Designing a minibinder against a DUF3788 family protein

The surface this binder covers is an open face of beta strands with a loop along one edge. Aromatic side chains lie exposed across it, mixed with lysines, an arginine and several acidic residues. The target is a DUF3788 family protein from Bacteria candidate phyla, and the binder is a helical miniprotein of 74 residues.

Target sequence: MKSEDPTKLITGLINFIRFAYSPEEKTKESKEGEKTIFFRKGGKSLCYIETKNGVYTVTVVIGASLNEKVQQADISLKAKDIFKKAKQFHDGKWLFFEIKTNRDIDDVKSLLAIKRPLRKK

Starting binder: NEEEEESERVISEEDVMDAVLEVVGNFTSPESLEAAIEAIIRAREAEKGQELSSEDIGFIKFKGYRKWHRYFNQ

Folding the sequences together gives this model.
Amino acid sequence: MKSEDPTKLITGLINFIRFAYSPEEKTKESKEGEKTIFFRKGGKSLCYIETKNGVYTVTVVIGASLNEKVQQADISLKAKDIFKKAKQFHDGKWLFFEIKTNRDIDDVKSLLAIKRPLRKK
Amino acid sequence: NEEEEESERVISEEDVMDAVLEVVGNFTSPESLEAAIEAIIRAREAEKGQELSSEDIGFIKFKGYRKWHRYFNQ
Repeated sequence: MKSEDPTKLITGLINFIRFAYSPEEKTKESKEGEKTIFFRKGGKSLCYIETKNGVYTVTVVIGASLNEKVQQADISLKAKDIFKKAKQFHDGKWLFFEIKTNRDIDDVKSLLAIKRPLRKK
Repeated sequence: NEEEEESERVISEEDVMDAVLEVVGNFTSPESLEAAIEAIIRAREAEKGQELSSEDIGFIKFKGYRKWHRYFNQ
């Protein structure tokens, strides 16, 4: 029961992003058939979601001002390792997550909330 | 000389991106990658005759950083 269908996982994430953030979105397809959705809000990136050969990758860019918040976040050891190993560019750290489990989705959602906090209910 | 109707911008975006990112594959510093991406952005703005949207810039950056990531994580 640990593995779930990555297509269902990514569909749920897309629906969550649309519901939670009402973002701008744009999709591009490469000559090789890679499809990428770029989600933005208020002129700033939220994430990129890429599909290639049934593999889903979510890319989240973390600006340096948020590094401390990510280091303190309750995210998986996998996500912490990805963050630690990522190079620090002027644009931020570019984190690439292959989506295989619900935990991967939870990690992405946590990073999005750090980038753009959700309203309290 | 206001406007030319016939010009075709034949060099594909993918071809330019691949060429520049192959050079980046030989660079190990973050500054070299960022400079290559900025050069691609400036080349596209010069070709278009106007600034790129933040959306277009975002896709160029995504392709550049993803290519670099794939190169070092293969």

The binder lays its fourth helix across the strands, while its third helix meets the loop at target Phe89 and His90. Nothing here was measured: all structures and binding effects are computational predictions. Each mutant changes only the binder and is compared with the current lead, initially the starting design.

1. Carrying Glu55 to Lys, Phe62 to Arg and Tyr65 to Gln, the binder is predicted to bind far more weakly than the current lead. It has no reliable pose, so we can only reason from the old contacts. Phe62 lies against target Thr36, Tyr48, Glu50, Thr59 and Trp94, and Tyr65 against target Phe89, Asp91 and Trp94. Polar replacements probably cover these rings poorly, and Lys55 would face the like charges of target Lys26 and Arg40.

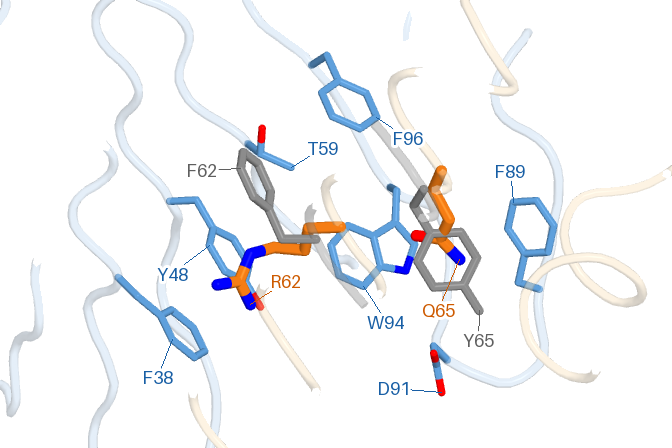
Phe62 to Arg and Tyr65 to Gln, overlaid on the earlier pose near target Tyr48, Phe89 and Trp94, with old side chains gray, new ones orange and target residues blue. The close-ups each come from a single predicted structure, whose polar contacts are dashed; only those that persist from model to model count as bonds in the text.

2. The next mutant has Tyr65 to Trp and Arg70 to Met; predicted affinity falls far below that of the current lead. Trp65 still covers target Phe89 and Trp94 but loses the hydrogen bond to Asp91. Met70 gives up the arginine's salt bridges to target Glu34 and Glu50 and finds no lasting partner, and binder Arg66 also lets go of target Glu34. Poorer pairing with this acidic patch may contribute, as may the bulkier ring.

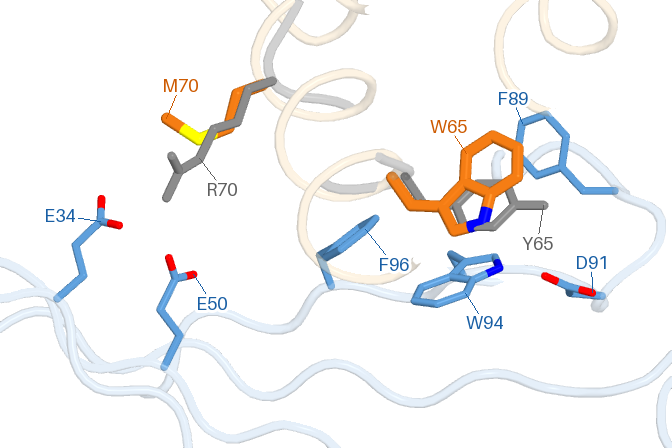
Tyr65 to Trp and Arg70 to Met, with target Glu34, Glu50, Phe89, Asp91 and Trp94.

3. Our model suggests that Ser12 to Gln, Glu14 to Asp and Glu34 to Tyr together greatly hinder recognition of the target. Binder Glu34 rests on target Phe89 and His90 and hydrogen-bonds to the histidine, including its backbone; tyrosine merely leans on His90. Gln12 makes no consistent contact. Asp14 gains a salt bridge to target Lys28, but binder Asp56 loses its own. A looser hold on the loop is a plausible cause.

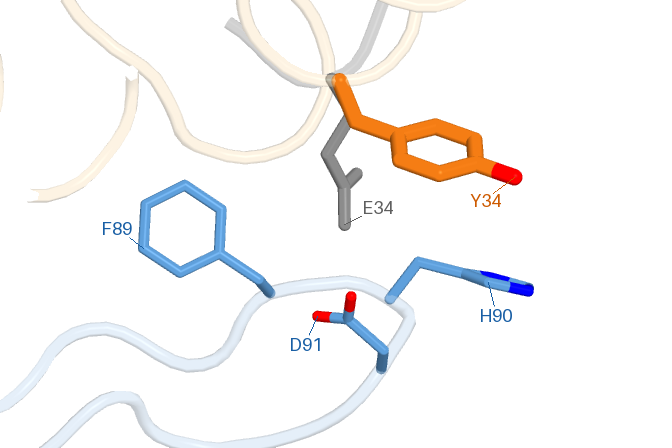
Binder Glu34 to Tyr, beside target Phe89, His90 and Asp91.

4. With Glu55 to Ile, Phe62 to Leu and Tyr71 to Leu, the predicted interaction is stronger than that of the current lead. Ile55 stays against target Lys26 and Arg40 and adds Phe38, which suits a hydrophobic side chain. Leu62 keeps the phenylalanine's partners except target Thr36, which now hydrogen-bonds to binder Lys63. That lysine also pairs with target Glu34, while binder Tyr65 loses touch with target Asp91. Position 71 has no stable contact before or after. The credit cannot be divided, and all three changes go forward in the new lead.

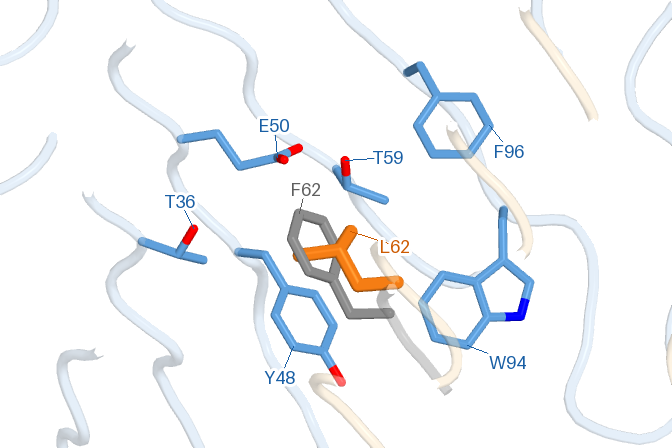
Phe62 to Leu, among target Thr36, Tyr48, Glu50, Thr59 and Trp94.

5. This mutant combines Glu34 to Ile with Leu62 to Asp; computed affinity drops sharply relative to the current lead. The model cannot place it with confidence. Isoleucine has no side-chain group to hydrogen-bond with the backbone of target His90. Aspartate would put a negative charge against target Tyr48 and Trp94, right beside Glu50, so burial of charge and repulsion are both likely costs.

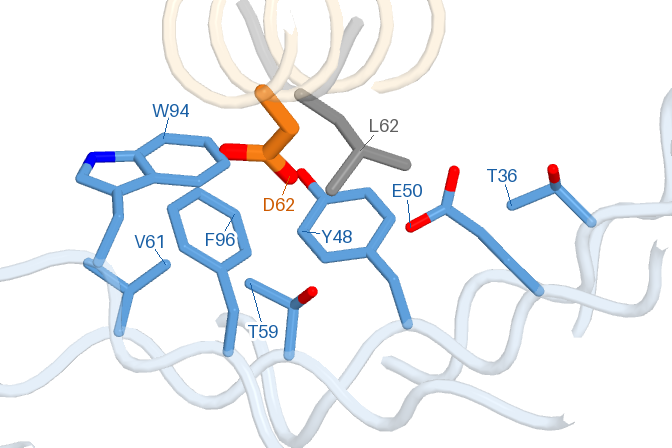
Leu62 to Asp, overlaid on the earlier pose near target Tyr48, Glu50 and Trp94.

6. The model indicates that Asp56 to Leu, Lys61 to Glu and Leu62 to Phe severely impair recognition. No dependable pose emerges. Phenylalanine already sat at 62 in the starting design, so suspicion falls on the other changes. Leu56 cannot keep the salt bridge to target Lys28, and Glu61 replaces the lysine paired with target Asp91 by a charge that should repel it.

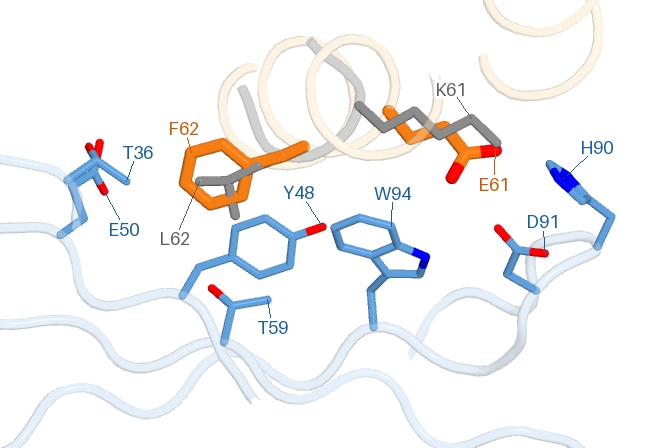
Leu62 to Phe and Lys61 to Glu, with target Tyr48, Asp91 and Trp94.

7. Carrying Phe59 to Gln, Leu62 to Arg and Tyr65 to Leu, the binder is expected to hold the target far less tightly than the current lead does. Its placement is uncertain. In the lead, Phe59 lies on target Lys26, Lys28, Thr36 and Phe38, and with Leu62 and Tyr65 it forms a hydrophobic stripe along the helix. Making two of these polar and shrinking the third presumably dismantles that stripe.

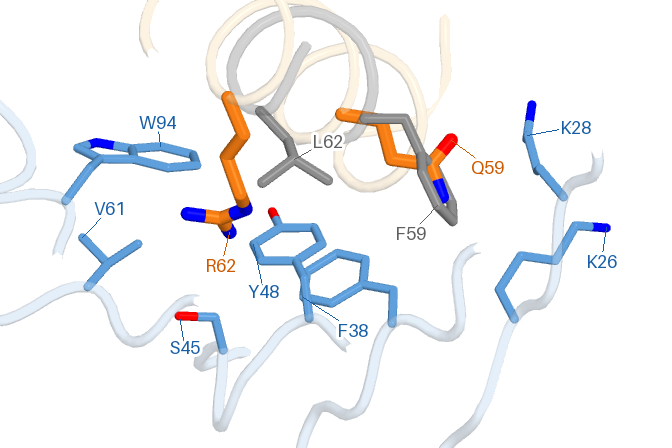
Leu62 to Arg and Phe59 to Gln, overlaid on the earlier pose near target Lys28, Phe38, Tyr48 and Trp94.

8. Here the changes are Pro30 to Val, Leu33 to Lys and Leu62 to Asn; predicted affinity is lower than for the current lead. Val30 still meets target Lys87 and Phe89, and Lys33 still touches Phe89. Asn62 keeps target Tyr48 and adds a hydrogen bond to Thr59, but no longer packs against Glu50 or Trp94. The hydrogen bond seems poor compensation for that packing, though the other changes may share the cost.

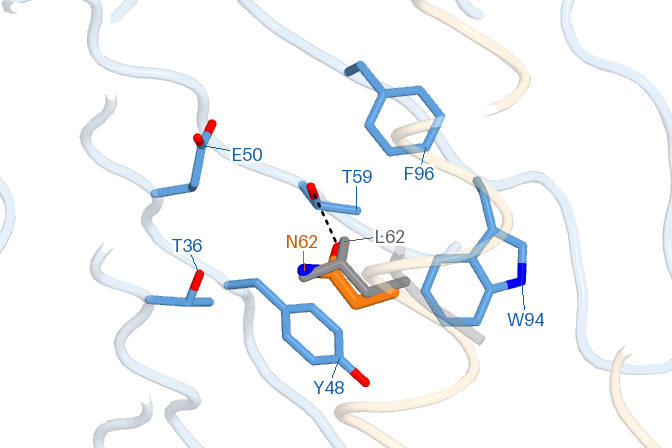
Leu62 to Asn, with target Tyr48, Glu50, Thr59 and Trp94.

9. Our model suggests that Ile55 to Asp, Phe59 to Leu and His69 to Leu strongly hinder recognition. This is despite new salt bridges from Asp55 to target Lys26 and Arg40. Leu59 retains target Thr36 and Phe38 but no longer reaches Lys26 or Lys28, and Leu69 stays on target Phe96. The backbone hydrogen bond from binder Gly58 to target Tyr48 also disappears. Exposed ion pairs may be worth less here than a well-seated helix.

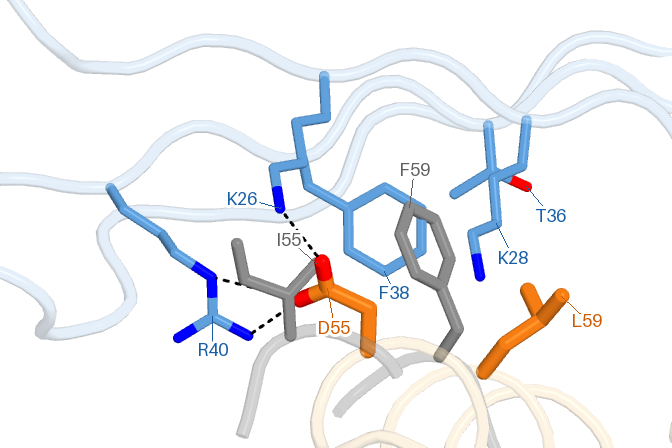
Phe59 to Leu and Ile55 to Asp, with target Lys26, Lys28, Phe38 and Arg40.

10. With Glu13 to Leu and Trp68 to His, the modelled interaction about matches that of the current lead, which stays in place. Leu13 gives up a salt bridge to target Lys28 but still lies along its side chain. The smaller His68 keeps target Lys87 and loses Phe89. Either both changes are mild or their effects cancel.

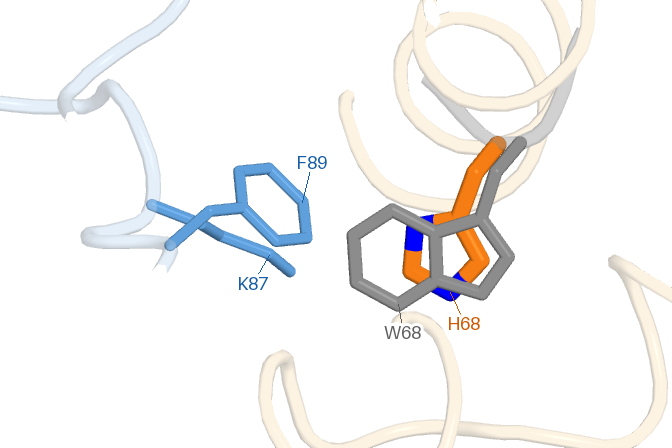
Trp68 to His, beside target Lys87 and Phe89.

11. This mutant pairs Glu13 to Leu with Asn73 to Val; predicted affinity rises above that of the current lead. Leu13 again rests on target Lys28. Asn73 only grazes target Lys87, whereas valine packs against both Lys85 and Lys87, presumably using their hydrocarbon stems. Binder Arg66 also regains its salt bridge to target Glu34. The added packing is an attractive explanation, but neither change is tested alone. Both go forward in the new lead.

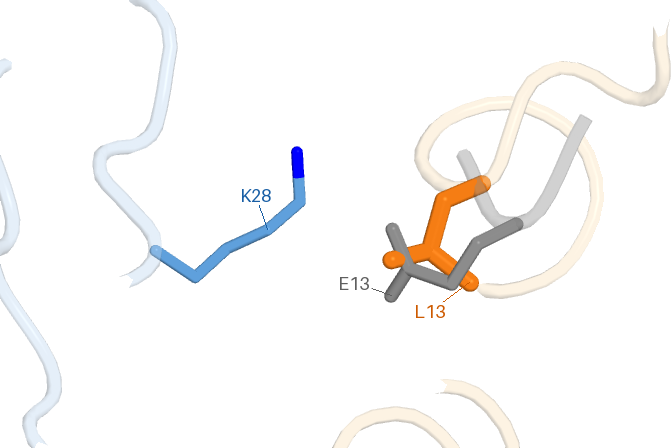
Glu13 to Leu, against target Lys28.

12. In the model, Pro30 to Leu, Glu34 to Asp and Arg66 to Trp badly disrupt recognition. The binder has no well-defined position. Tryptophan cannot reproduce the arginine's salt bridges to target Glu34 and Glu50. Asp34 keeps its charge but may be too short to reach the backbone of target His90, and Leu30 alters the contact with target Lys87 and Phe89 in ways we cannot judge.

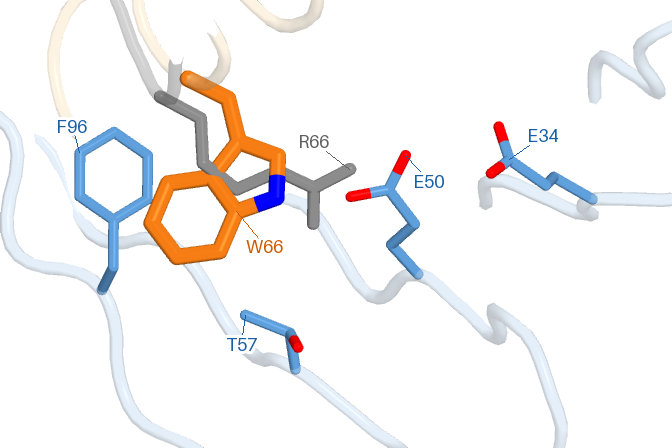
Arg66 to Trp, with target Glu34, Glu50, Thr57 and Phe96.

13. Carrying Leu33 to Phe, Ile55 to Val and Phe59 to Met, the binder is predicted to bind about as well as the current lead, which is retained. Phe33 loses the leucine's contact with target Phe89. Val55 touches target Lys26, Phe38 and Arg40, while Met59 keeps Lys28, Thr36 and Phe38 and drops Lys26. Methionine's length may let it reach Lys28 where leucine did not, and this patch appears to accept some hydrophobic exchanges.

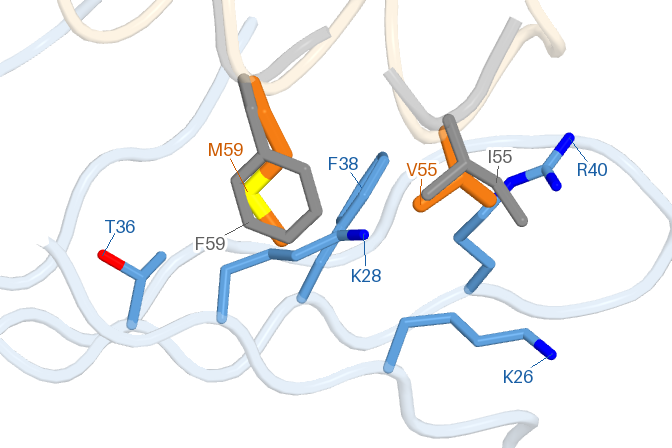
Phe59 to Met and Ile55 to Val, with target Lys26, Lys28, Phe38 and Arg40.

14. The changes now are Glu34 to Gln, Lys63 to Leu and Arg66 to Phe; computed affinity is far below that of the current lead. No trustworthy pose results. In the lead, Lys63 and Arg66 both pair with target Glu34 and Glu50, so hydrophobic replacements would probably leave those carboxylates covered but uncompensated. The contribution of binder Gln34 cannot be separated.

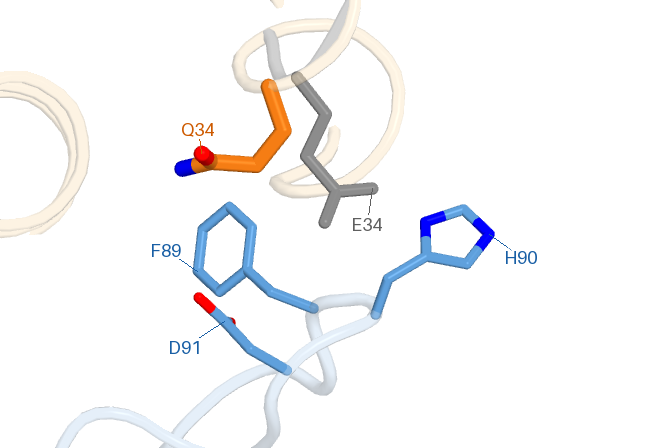
Binder Glu34 to Gln, overlaid on the earlier pose near target Phe89, His90 and Asp91.

15. Our model suggests that Glu34 to Pro, Ser54 to Arg and Lys63 to Ala greatly weaken recognition. Pro34 still touches target Phe89 and His90 but loses the hydrogen bond to the histidine's backbone, and proline may strain the helix. Arg54 finds no partner where serine brushed target Arg40. Ala63 abandons target Glu34 and Glu50. Polar anchors thus go at both the loop and the acidic patch, which could account for the decline.

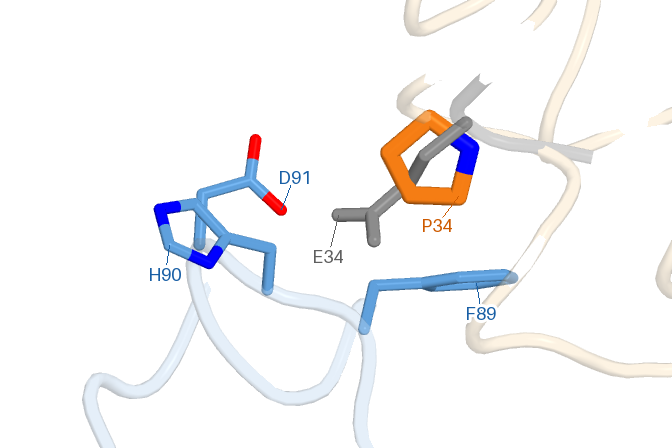
Binder Glu34 to Pro, beside target Phe89, His90 and Asp91.

16. With Glu34 to Val, Leu62 to Asn and Tyr65 to Leu, the predicted interaction is much weaker than that of the current lead. The docking is too uncertain to read. Valine cannot make the glutamate's hydrogen bond to target His90, asparagine at 62 has already packed less fully in mutant 8, and Leu65 offers target Phe89 and Trp94 no ring. These costs may add up.

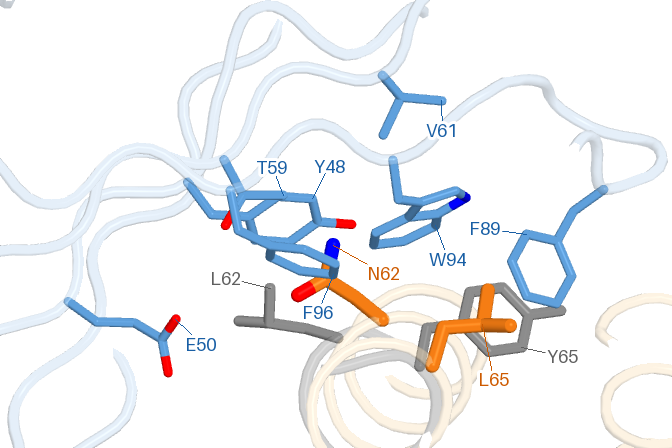
Leu62 to Asn and Tyr65 to Leu, overlaid on the earlier pose near target Tyr48, Phe89 and Trp94.

17. This mutant has Glu34 to Gln and Lys61 to Ala; predicted affinity falls steeply relative to the current lead. Gln34 preserves the hydrogen bond to the backbone of target His90 and removes a like charge near Asp91, but slips off Phe89. Ala61 still touches target Trp94 but loses the salt bridge to Asp91. That loss fits mutant 6, although every mutant altering binder Glu34 also fares poorly, so either change could be responsible.

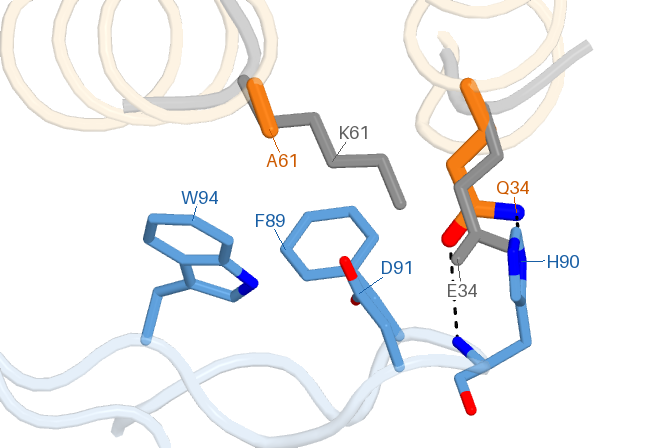
Binder Glu34 to Gln and Lys61 to Ala, with target Phe89, His90, Asp91 and Trp94.

The best design overall is mutant 11, which carries Glu13 to Leu, Glu55 to Ile, Phe62 to Leu, Tyr71 to Leu and Asn73 to Val. It has a confidently modelled interface and is predicted to bind far better than the starting design.

Final binder: NEEEEESERVISLEDVMDAVLEVVGNFTSPESLEAAIEAIIRAREAEKGQELSSIDIGFIKLKGYRKWHRLFVQ

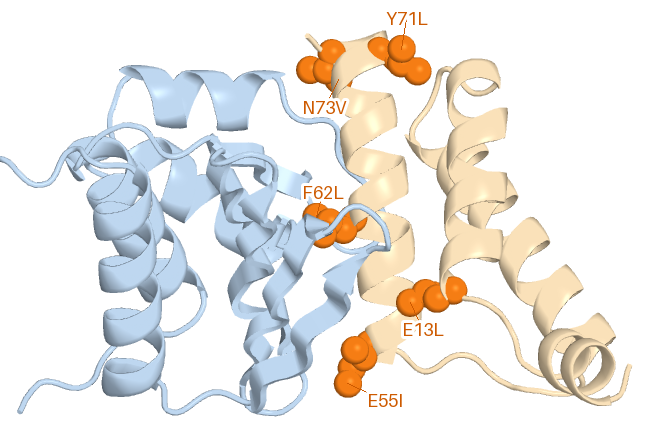
The final complex, with the target pale blue, the binder pale orange and side chains that differ from the start as orange spheres.

Since changes always come in groups, preferences at single positions are inferences. The predictions favor a hydrophobic stripe on the binder's fourth helix: Ile or Val at 55 and Phe or Met at 59 near target Phe38, Leu or Phe at 62 over target Tyr48 and Trp94, and Tyr at 65 against target Phe89 and Trp94. At the margins, the best design sets Leu13 and Val73 against target lysines, Trp68 on target Lys87 and Phe89, and His69 on target Phe96.

Around that stripe, the predictions favor specific polar partners: binder Lys61 for target Asp91, binder Lys63 and Arg66 for target Glu34 and Glu50, and binder Glu34 for the backbone of target His90. They argue against polar or charged side chains at 62, removing the positive charges at 61, 63 and 66, replacing binder Glu34, and giving up hydrophobic packing for exposed salt bridges.